Client: My target is a HicB-like antitoxin domain-containing protein: MHRFLVVIEKANNNYSAYSPDLPGCVATGSTREEAEKNIYEAIEMHVQGLLEDNLPIPESESFAEYVAIAEKSSTSSEVV

The starting nanobody is: EVQLVESGGGVVQPGGSLRLSCAASGFSVSSAIMYWYRQAAGIERELIASISRQGATWYVDSVKGRFTISRDNSENTMYLQMNSLRAEDTGLYYCAAQARREDGIGRRYWGQGTLVTVSS

Structure prediction before any mutation:
């Protein structure tokens, strides 16, 4: 029903997870899969609290993209 | 009965420090997501810090590096250590918890607030 972007980052000794549209919803795990499970639980609990209090659920407005940037020193002979 | 009671607020000069406490009863702080909010006069309540069940912490940018959230499971208490306080930190500070009770349903609980005044 509701979808939120989850970002999982590798740290020195574990993984951290958060959602950009839900400030304060954070979690960690010793594996990527554990961090993913833990952030899902945190989001579920947070959203359940909003519903119980009859408060609005934040809109899912965040997106993630990768942008490819070429290095100048690896110039090719291609012409557009 | 679930209860959250804040303490430790007071008047402090800029650059000073305070430690706020949030004593919990009716649930274990280690089983909940715990939050600190603040509310300045005429402004909406702002989330400033959180600590997850796993101990992961989050801070709003305006307090990052100056405030530290923590908990002591043996005292069933959450803390907010506030250093390098500024006039803009003045406000009513609330703790909150999102805890799952015996019925499996998560519920949000709020404390009454403790006043912090940073006077120039």
């Amino acid at each position: 029903m509701h979808r939120f972007l989850v970002v999982i980052e590798k740290a020195n000794n574990n993984y951290s997870a958060y959602s950009p549209d839900l400030p304060g919803c954070v979690a960690t795990g010793s594996t990527r899969e554990e961090a993913e499970k833990n952030i899902y639980e945190a989001i579920e609990m947070h959203v359940q609290g909003l519903l119980e209090d009859n408060l609005p659920i934040p809109e899912s407005e965040s997106f993630a993209e990768y942008v490819a940037i070429a290095e100048k020193s690896s110039t090719s002979s291609e012409v557009v | 009965e679930v209860q959250l009671v804040e303490s430790g607020g007071g008047v402090v000069q800029p650059g000073g420090s305070l430690r706020l406490s949030c004593a919990a009863s009716g649930f274990s702080v280690s089983s909940a997501i715990m939050y600190w909010y603040r509310q300045a006069a005429g402004i909406e309540r702002e989330l400033i810090a959180s600590i997850s069940r796993q101990g992961a912490t989050w801070y709003v940018d305006s307090v990052k590096g100056r405030f530290t959230i923590s908990r002591d499971n043996s005292e069933n208490t959450m803390y907010l250590q506030m250093n390098s306080l500024r006039a803009e930190d003045t406000g009513l500070y609330y703790c909150a918890a999102q805890a799952r009770r015996e019925d499996g349903i998560g519920r949000r609980y709020w404390g009454q607030g403790t006043l912090v005044t940073v006077s120039s």

Where do they meet?

Consultant: The target offers a helical surface from Asn38 to Asp53, where acidic residues flank Ala42, Met45 and His46. Beside it lie a loop carrying Pro23 and Gly24 and a strand from Val26 to Thr28. All structures and outcomes here are computed predictions, plausible but unconfirmed by measurement. Numbering is sequential along each chain, not by an antibody scheme.

Client: What does phenylalanine in place of the binder's Tyr35 do?

Consultant: This CDR1 tyrosine only grazes the target's Gly24 and His46. The variant is predicted to bind worse than the start, and cannot be placed reliably. The hydroxyl seems to matter, though those faint contacts don't explain why.

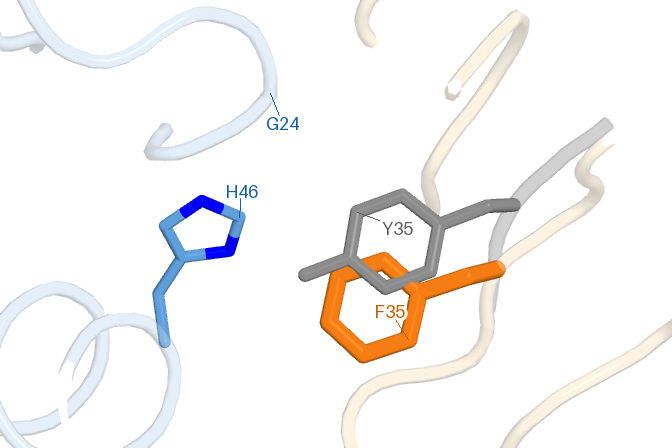
Phenylalanine (orange) in place of Tyr35 (gray), with target Gly24 and His46 in blue. Dashes in these pictures mark polar contacts in a single prediction; the discussion ignores those that don't recur across predictions.

Client: And arginine in place of Ser52, in CDR2?

Consultant: The serine rests against target Val26. Predicted binding is greatly reduced, with no dependable arrangement of the complex. There is probably too little room beside the strand for a long, charged side chain.

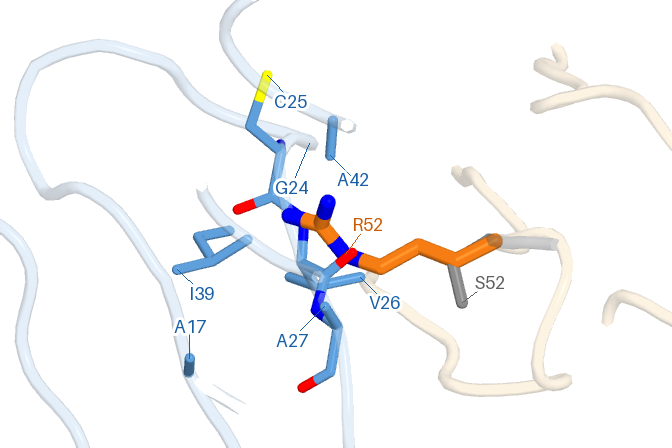
Arginine in place of Ser52, overlaid on the earlier pose near target Gly24, Val26 and Ala42.

Client: What about alanine in place of Gly106, in CDR3?

Consultant: The glycine's backbone hydrogen-bonds to target Gln48. This variant is predicted to bind better and becomes the running best. Alanine meets target Met45, and covering that nonpolar side chain with a methyl group may outweigh the loss of binder Ser52's contact with target Val26.

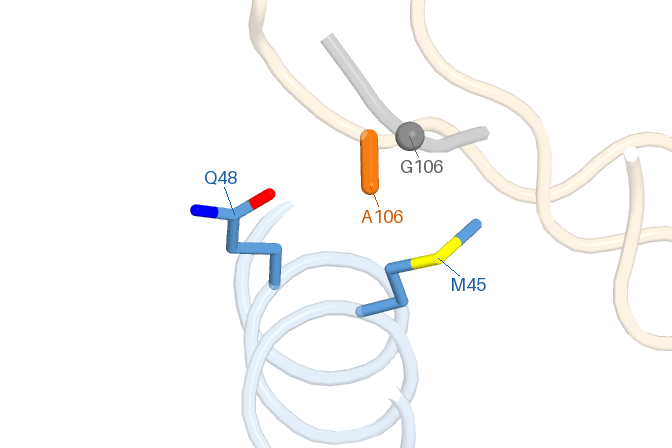
Alanine in place of Gly106, with target Met45 and Gln48.

Client: How does tryptophan in place of Arg108 fare?

Consultant: In the running best, this CDR3 arginine lies against target Gly49. The replacement scores far below it and leaves the binding geometry uncertain. A rigid, neutral ring probably suits the area near target Asp53 less than a flexible, positive chain.

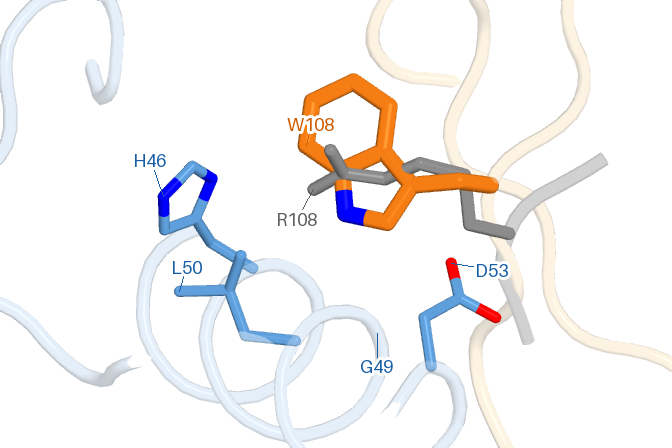
Tryptophan in place of Arg108, with target His46, Gly49, Leu50 and Asp53.

Client: And tyrosine in place of Ala56?

Consultant: This CDR2 alanine sits on the target's Val26 and Ala27. Predicted binding is reduced. Tyrosine touches target Ser16, Val26 and Thr28, and binder Ser52 regains Val26, but the Ala27 contact disappears. The ring may spoil a close fit against the strand.

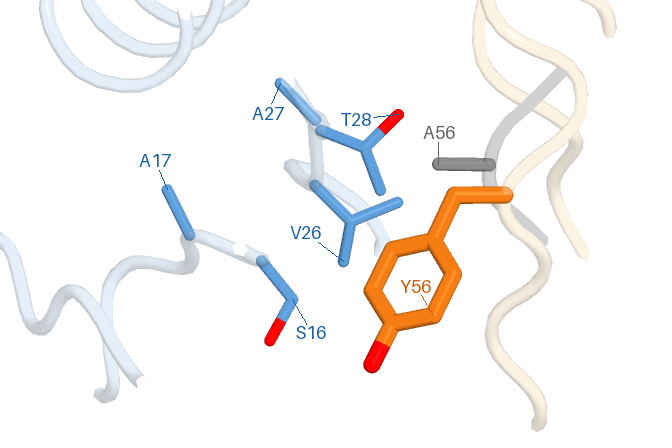
Tyrosine in place of Ala56, with target Ser16, Val26, Ala27 and Thr28.

Client: What happens with valine in place of Tyr35?

Consultant: In the running best, the tyrosine leans on target His46 and hydrogen-bonds to it. The variant is predicted to bind much worse, and has no trustworthy placement. Valine cannot make that bond and is presumably too short to reach.

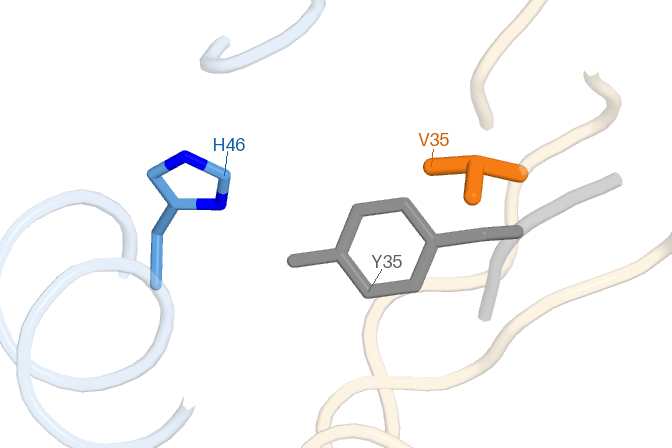
Valine in place of Tyr35, with target His46.

Client: And valine in place of Ala56?

Consultant: Compared with alanine, which touches target Val26 and Ala27, valine is predicted to be harmful. It keeps both contacts and adds target Thr28. As with tyrosine, extra reach brings no benefit, suggesting that space is tight here.

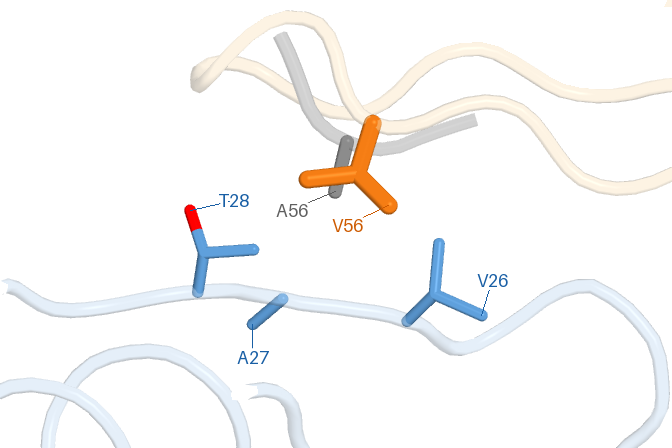
Valine in place of Ala56, with target Val26, Ala27 and Thr28.

Client: What about leucine in place of Arg53?

Consultant: This CDR2 arginine forms a salt bridge with target Glu41. Predicted binding is improved, so Leu53 joins Ala106 in the running best. Leucine settles against target Met45, and binder Ser52 again touches target Val26. Burying nonpolar surface is probably worth more here than a charge pair that competes with water.

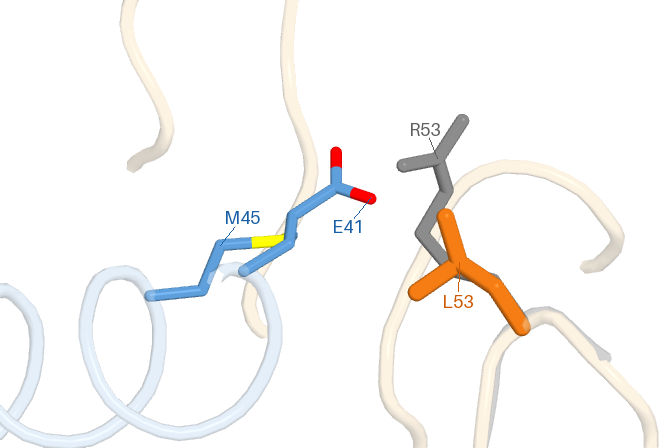
Leucine in place of Arg53, with target Glu41 and Met45.

Client: How does the trial with tyrosine in place of Ile33 go?

Consultant: This CDR1 isoleucine covers target Ala42 and Met45. Tyrosine scores below the running best. It keeps both partners, but binder Tyr35 loses its hold on target His46, and binder Leu53 leaves Met45. The larger ring appears to displace its neighbours.

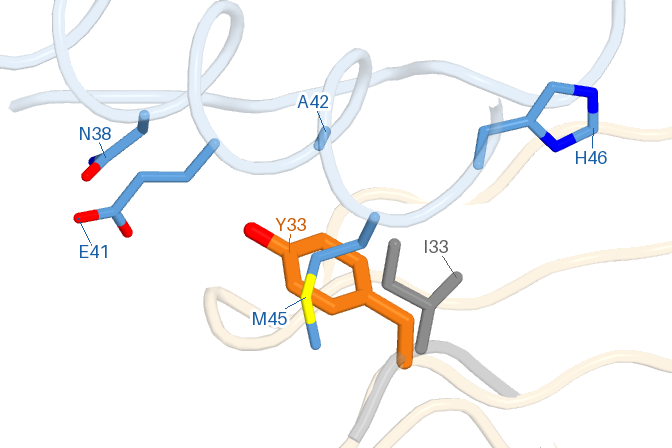
Tyrosine in place of Ile33, with target Ala42, Met45 and His46.

Client: And valine in place of Gln98, in CDR3?

Consultant: The glutamine touches target Met45 and hydrogen-bonds to its backbone. Predicted binding is essentially unchanged, so the running best keeps glutamine. Valine still touches Met45, suggesting that the hydrogen bond is dispensable. Binder Arg100 trades its salt bridge with target Glu41 for a hydrogen bond to target Gln48, which binder Ala106 now also touches.

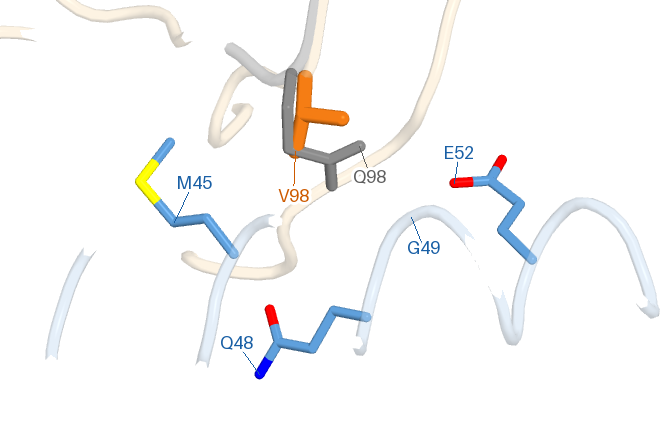
Valine in place of Gln98, with target Met45, Gln48, Gly49 and Glu52.

Client: What about arginine in place of Gln98?

Consultant: This removes the same glutamine from target Met45. The variant is predicted to bind far worse, and no convincing complex emerges. Despite the target's nearby acidic residues, arginine is probably too long to fit.

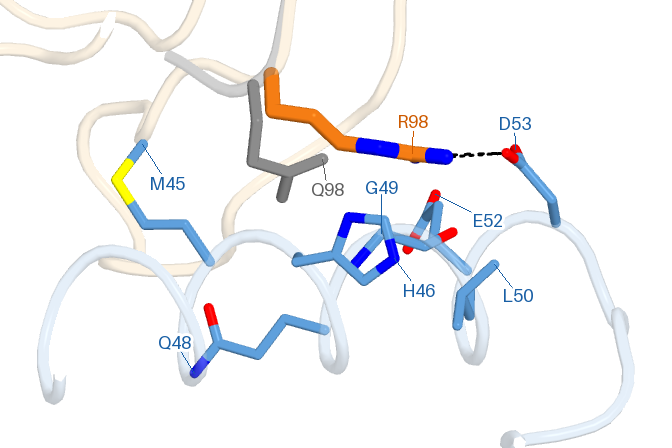
Arginine in place of Gln98, with target Met45, His46, Glu52 and Asp53.

Client: And histidine in place of Tyr35?

Consultant: The tyrosine supplies both contact and a hydrogen bond to target His46. Histidine is predicted to be very harmful. It merely brushes target Gly24, and although contacts appear elsewhere, binder Ser50 and Trp110 lose their hydrogen bonds to target Gly24 and Asp53. Taken with phenylalanine and valine, this suggests that tyrosine's ring and hydroxyl both count.

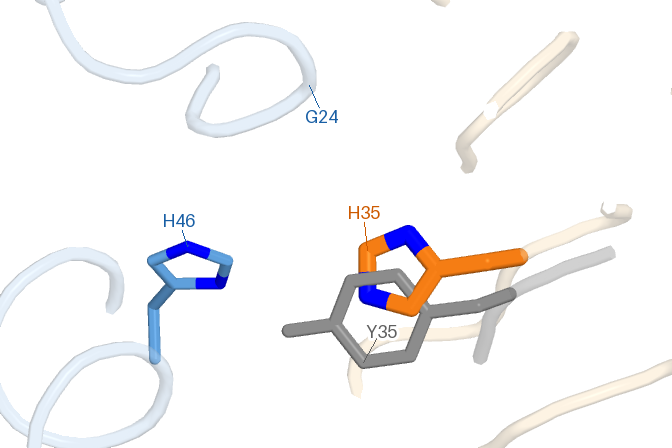
Histidine in place of Tyr35, with target Gly24 and His46.

Client: What does aspartate in place of Arg100 do?

Consultant: This CDR3 arginine forms a salt bridge with target Glu41 and lies along target Met45. Predicted binding is sharply reduced. Aspartate hardly reaches Met45, and binder Leu53 loses it too. A negative charge is likely repelled by the target's Glu41 and Glu44.

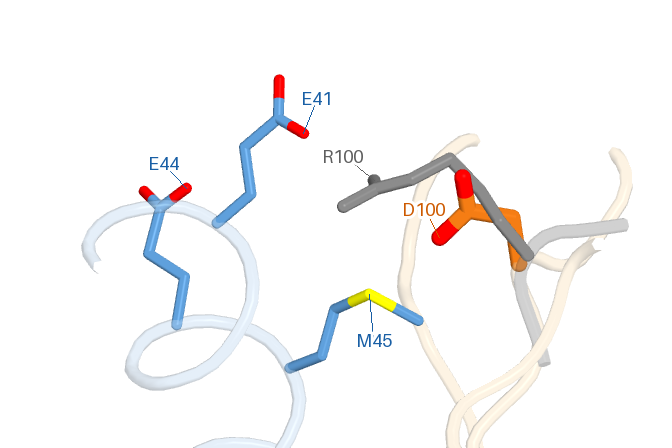
Aspartate in place of Arg100, with target Glu41, Glu44 and Met45.

Client: And asparagine in place of Arg107?

Consultant: This arginine, also in CDR3, rests on target Glu52. The variant scores far below the running best. Asparagine keeps that contact, but binder Arg108 loses a salt bridge with target Asp53. Positive charge may help hold the loop against this acidic end of the helix.

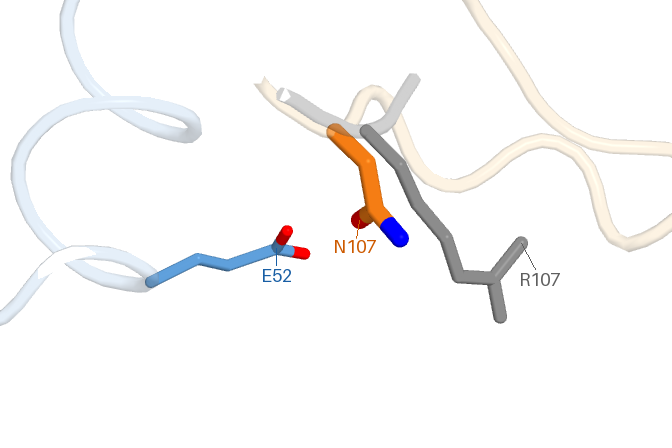
Asparagine in place of Arg107, with target Glu52.

Client: How about valine in place of Ser52?

Consultant: The serine touches target Val26. With valine, the design is predicted to bind worse. The partner stays the same, so contacts don't explain the result, though the earlier arginine trial also fits a preference for something small.

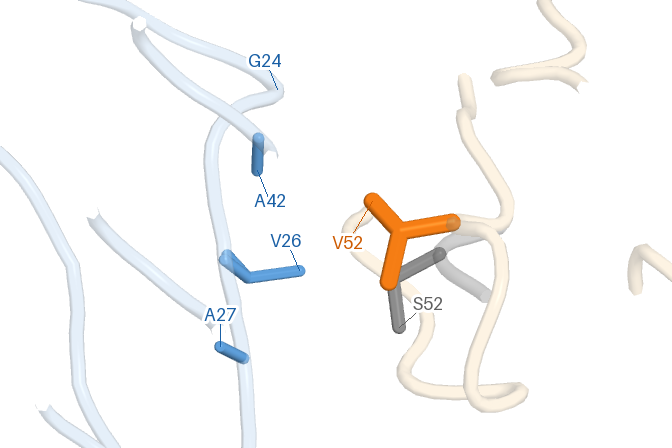
Valine in place of Ser52, with target Gly24, Val26, Ala27 and Ala42.

Client: And tyrosine in place of Gln98?

Consultant: Relative to glutamine, with its contact and hydrogen bond to target Met45, predicted binding is greatly reduced. The ring lies on target His46 and Gly49 instead, while the binder's Tyr35, Leu53 and Arg100 each lose an interaction. Bulk here seems to disturb the surrounding interface.

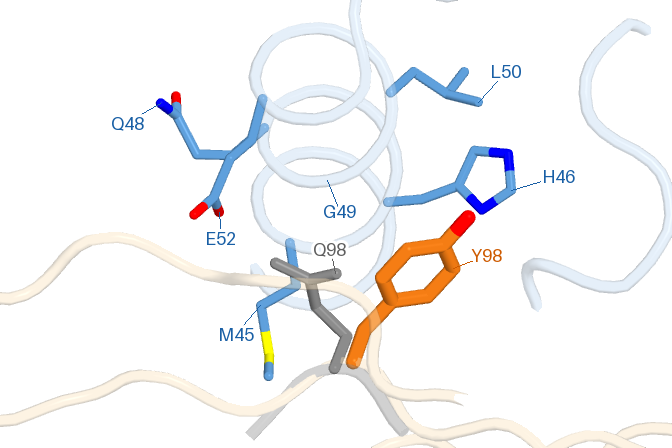
Tyrosine in place of Gln98, with target Met45, His46 and Gly49.

Client: What about alanine in place of Gln98?

Consultant: Again, the outgoing glutamine touches target Met45 and bonds to its backbone. The replacement is predicted to be helpful and is carried forward. Alanine only skims Met45, but binder Ile33 gains target His46, binder Ala106 gains target Gln48, and binder Arg107 forms a salt bridge with target Glu52. Binder Arg108 gives up its bonds to target Glu52 and Asp53. A small side chain may let its neighbours settle more comfortably.

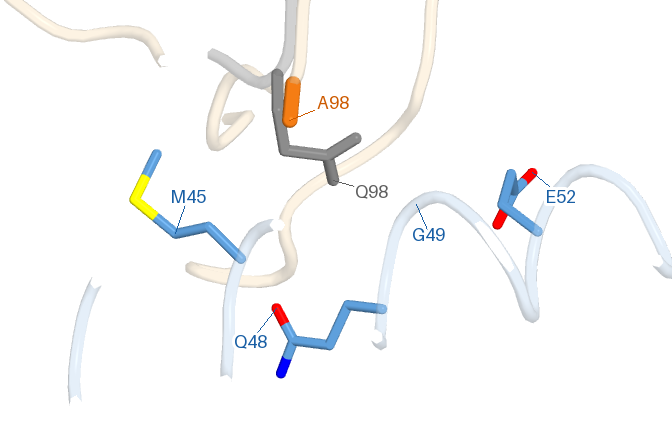
Alanine in place of Gln98, with target Met45, Gln48, Gly49 and Glu52.

Client: Which design is best overall?

Consultant: The one combining leucine in place of Arg53, alanine in place of Gln98 and alanine in place of Gly106. Its interface is modelled with confidence, and it is predicted to bind far better than the start: EVQLVESGGGVVQPGGSLRLSCAASGFSVSSAIMYWYRQAAGIERELIASISLQGATWYVDSVKGRFTISRDNSENTMYLQMNSLRAEDTGLYYCAAAARREDGIARRYWGQGTLVTVSS

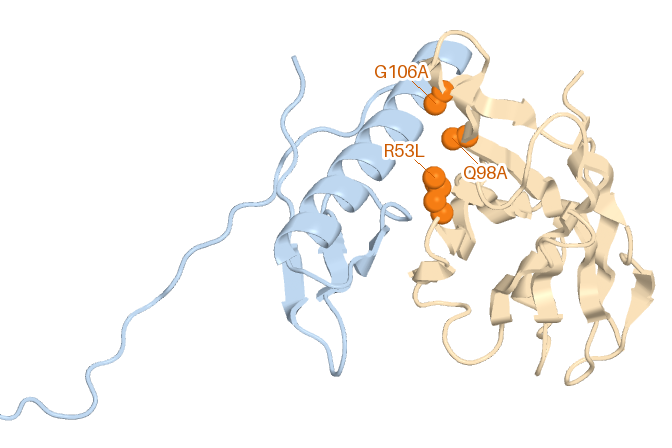
The final complex, with the target pale blue, the binder pale orange and side chains that differ from the start as orange spheres.

Client: So what does this target want from a binder?

Consultant: The predictions favor modest nonpolar side chains around the target's Ala42, Met45 and His46, supplied by binder Ile33, Leu53 and Ala106, with a small residue at 98. They favor tyrosine at 35 to bond with target His46, and arginines at 100, 107 and 108 along the acidic helix, although leucine scores above arginine at 53.

Against the target's strand, they favor keeping binder Ser52 and Ala56 small. Binder Ser50, Gln54, Trp58 and Trp110 also make contacts, but no trial tests them.

The predicted things to avoid are extra bulk at 33, 52, 56 or 98, giving up Tyr35, and removing or reversing the positive charges of those CDR3 arginines.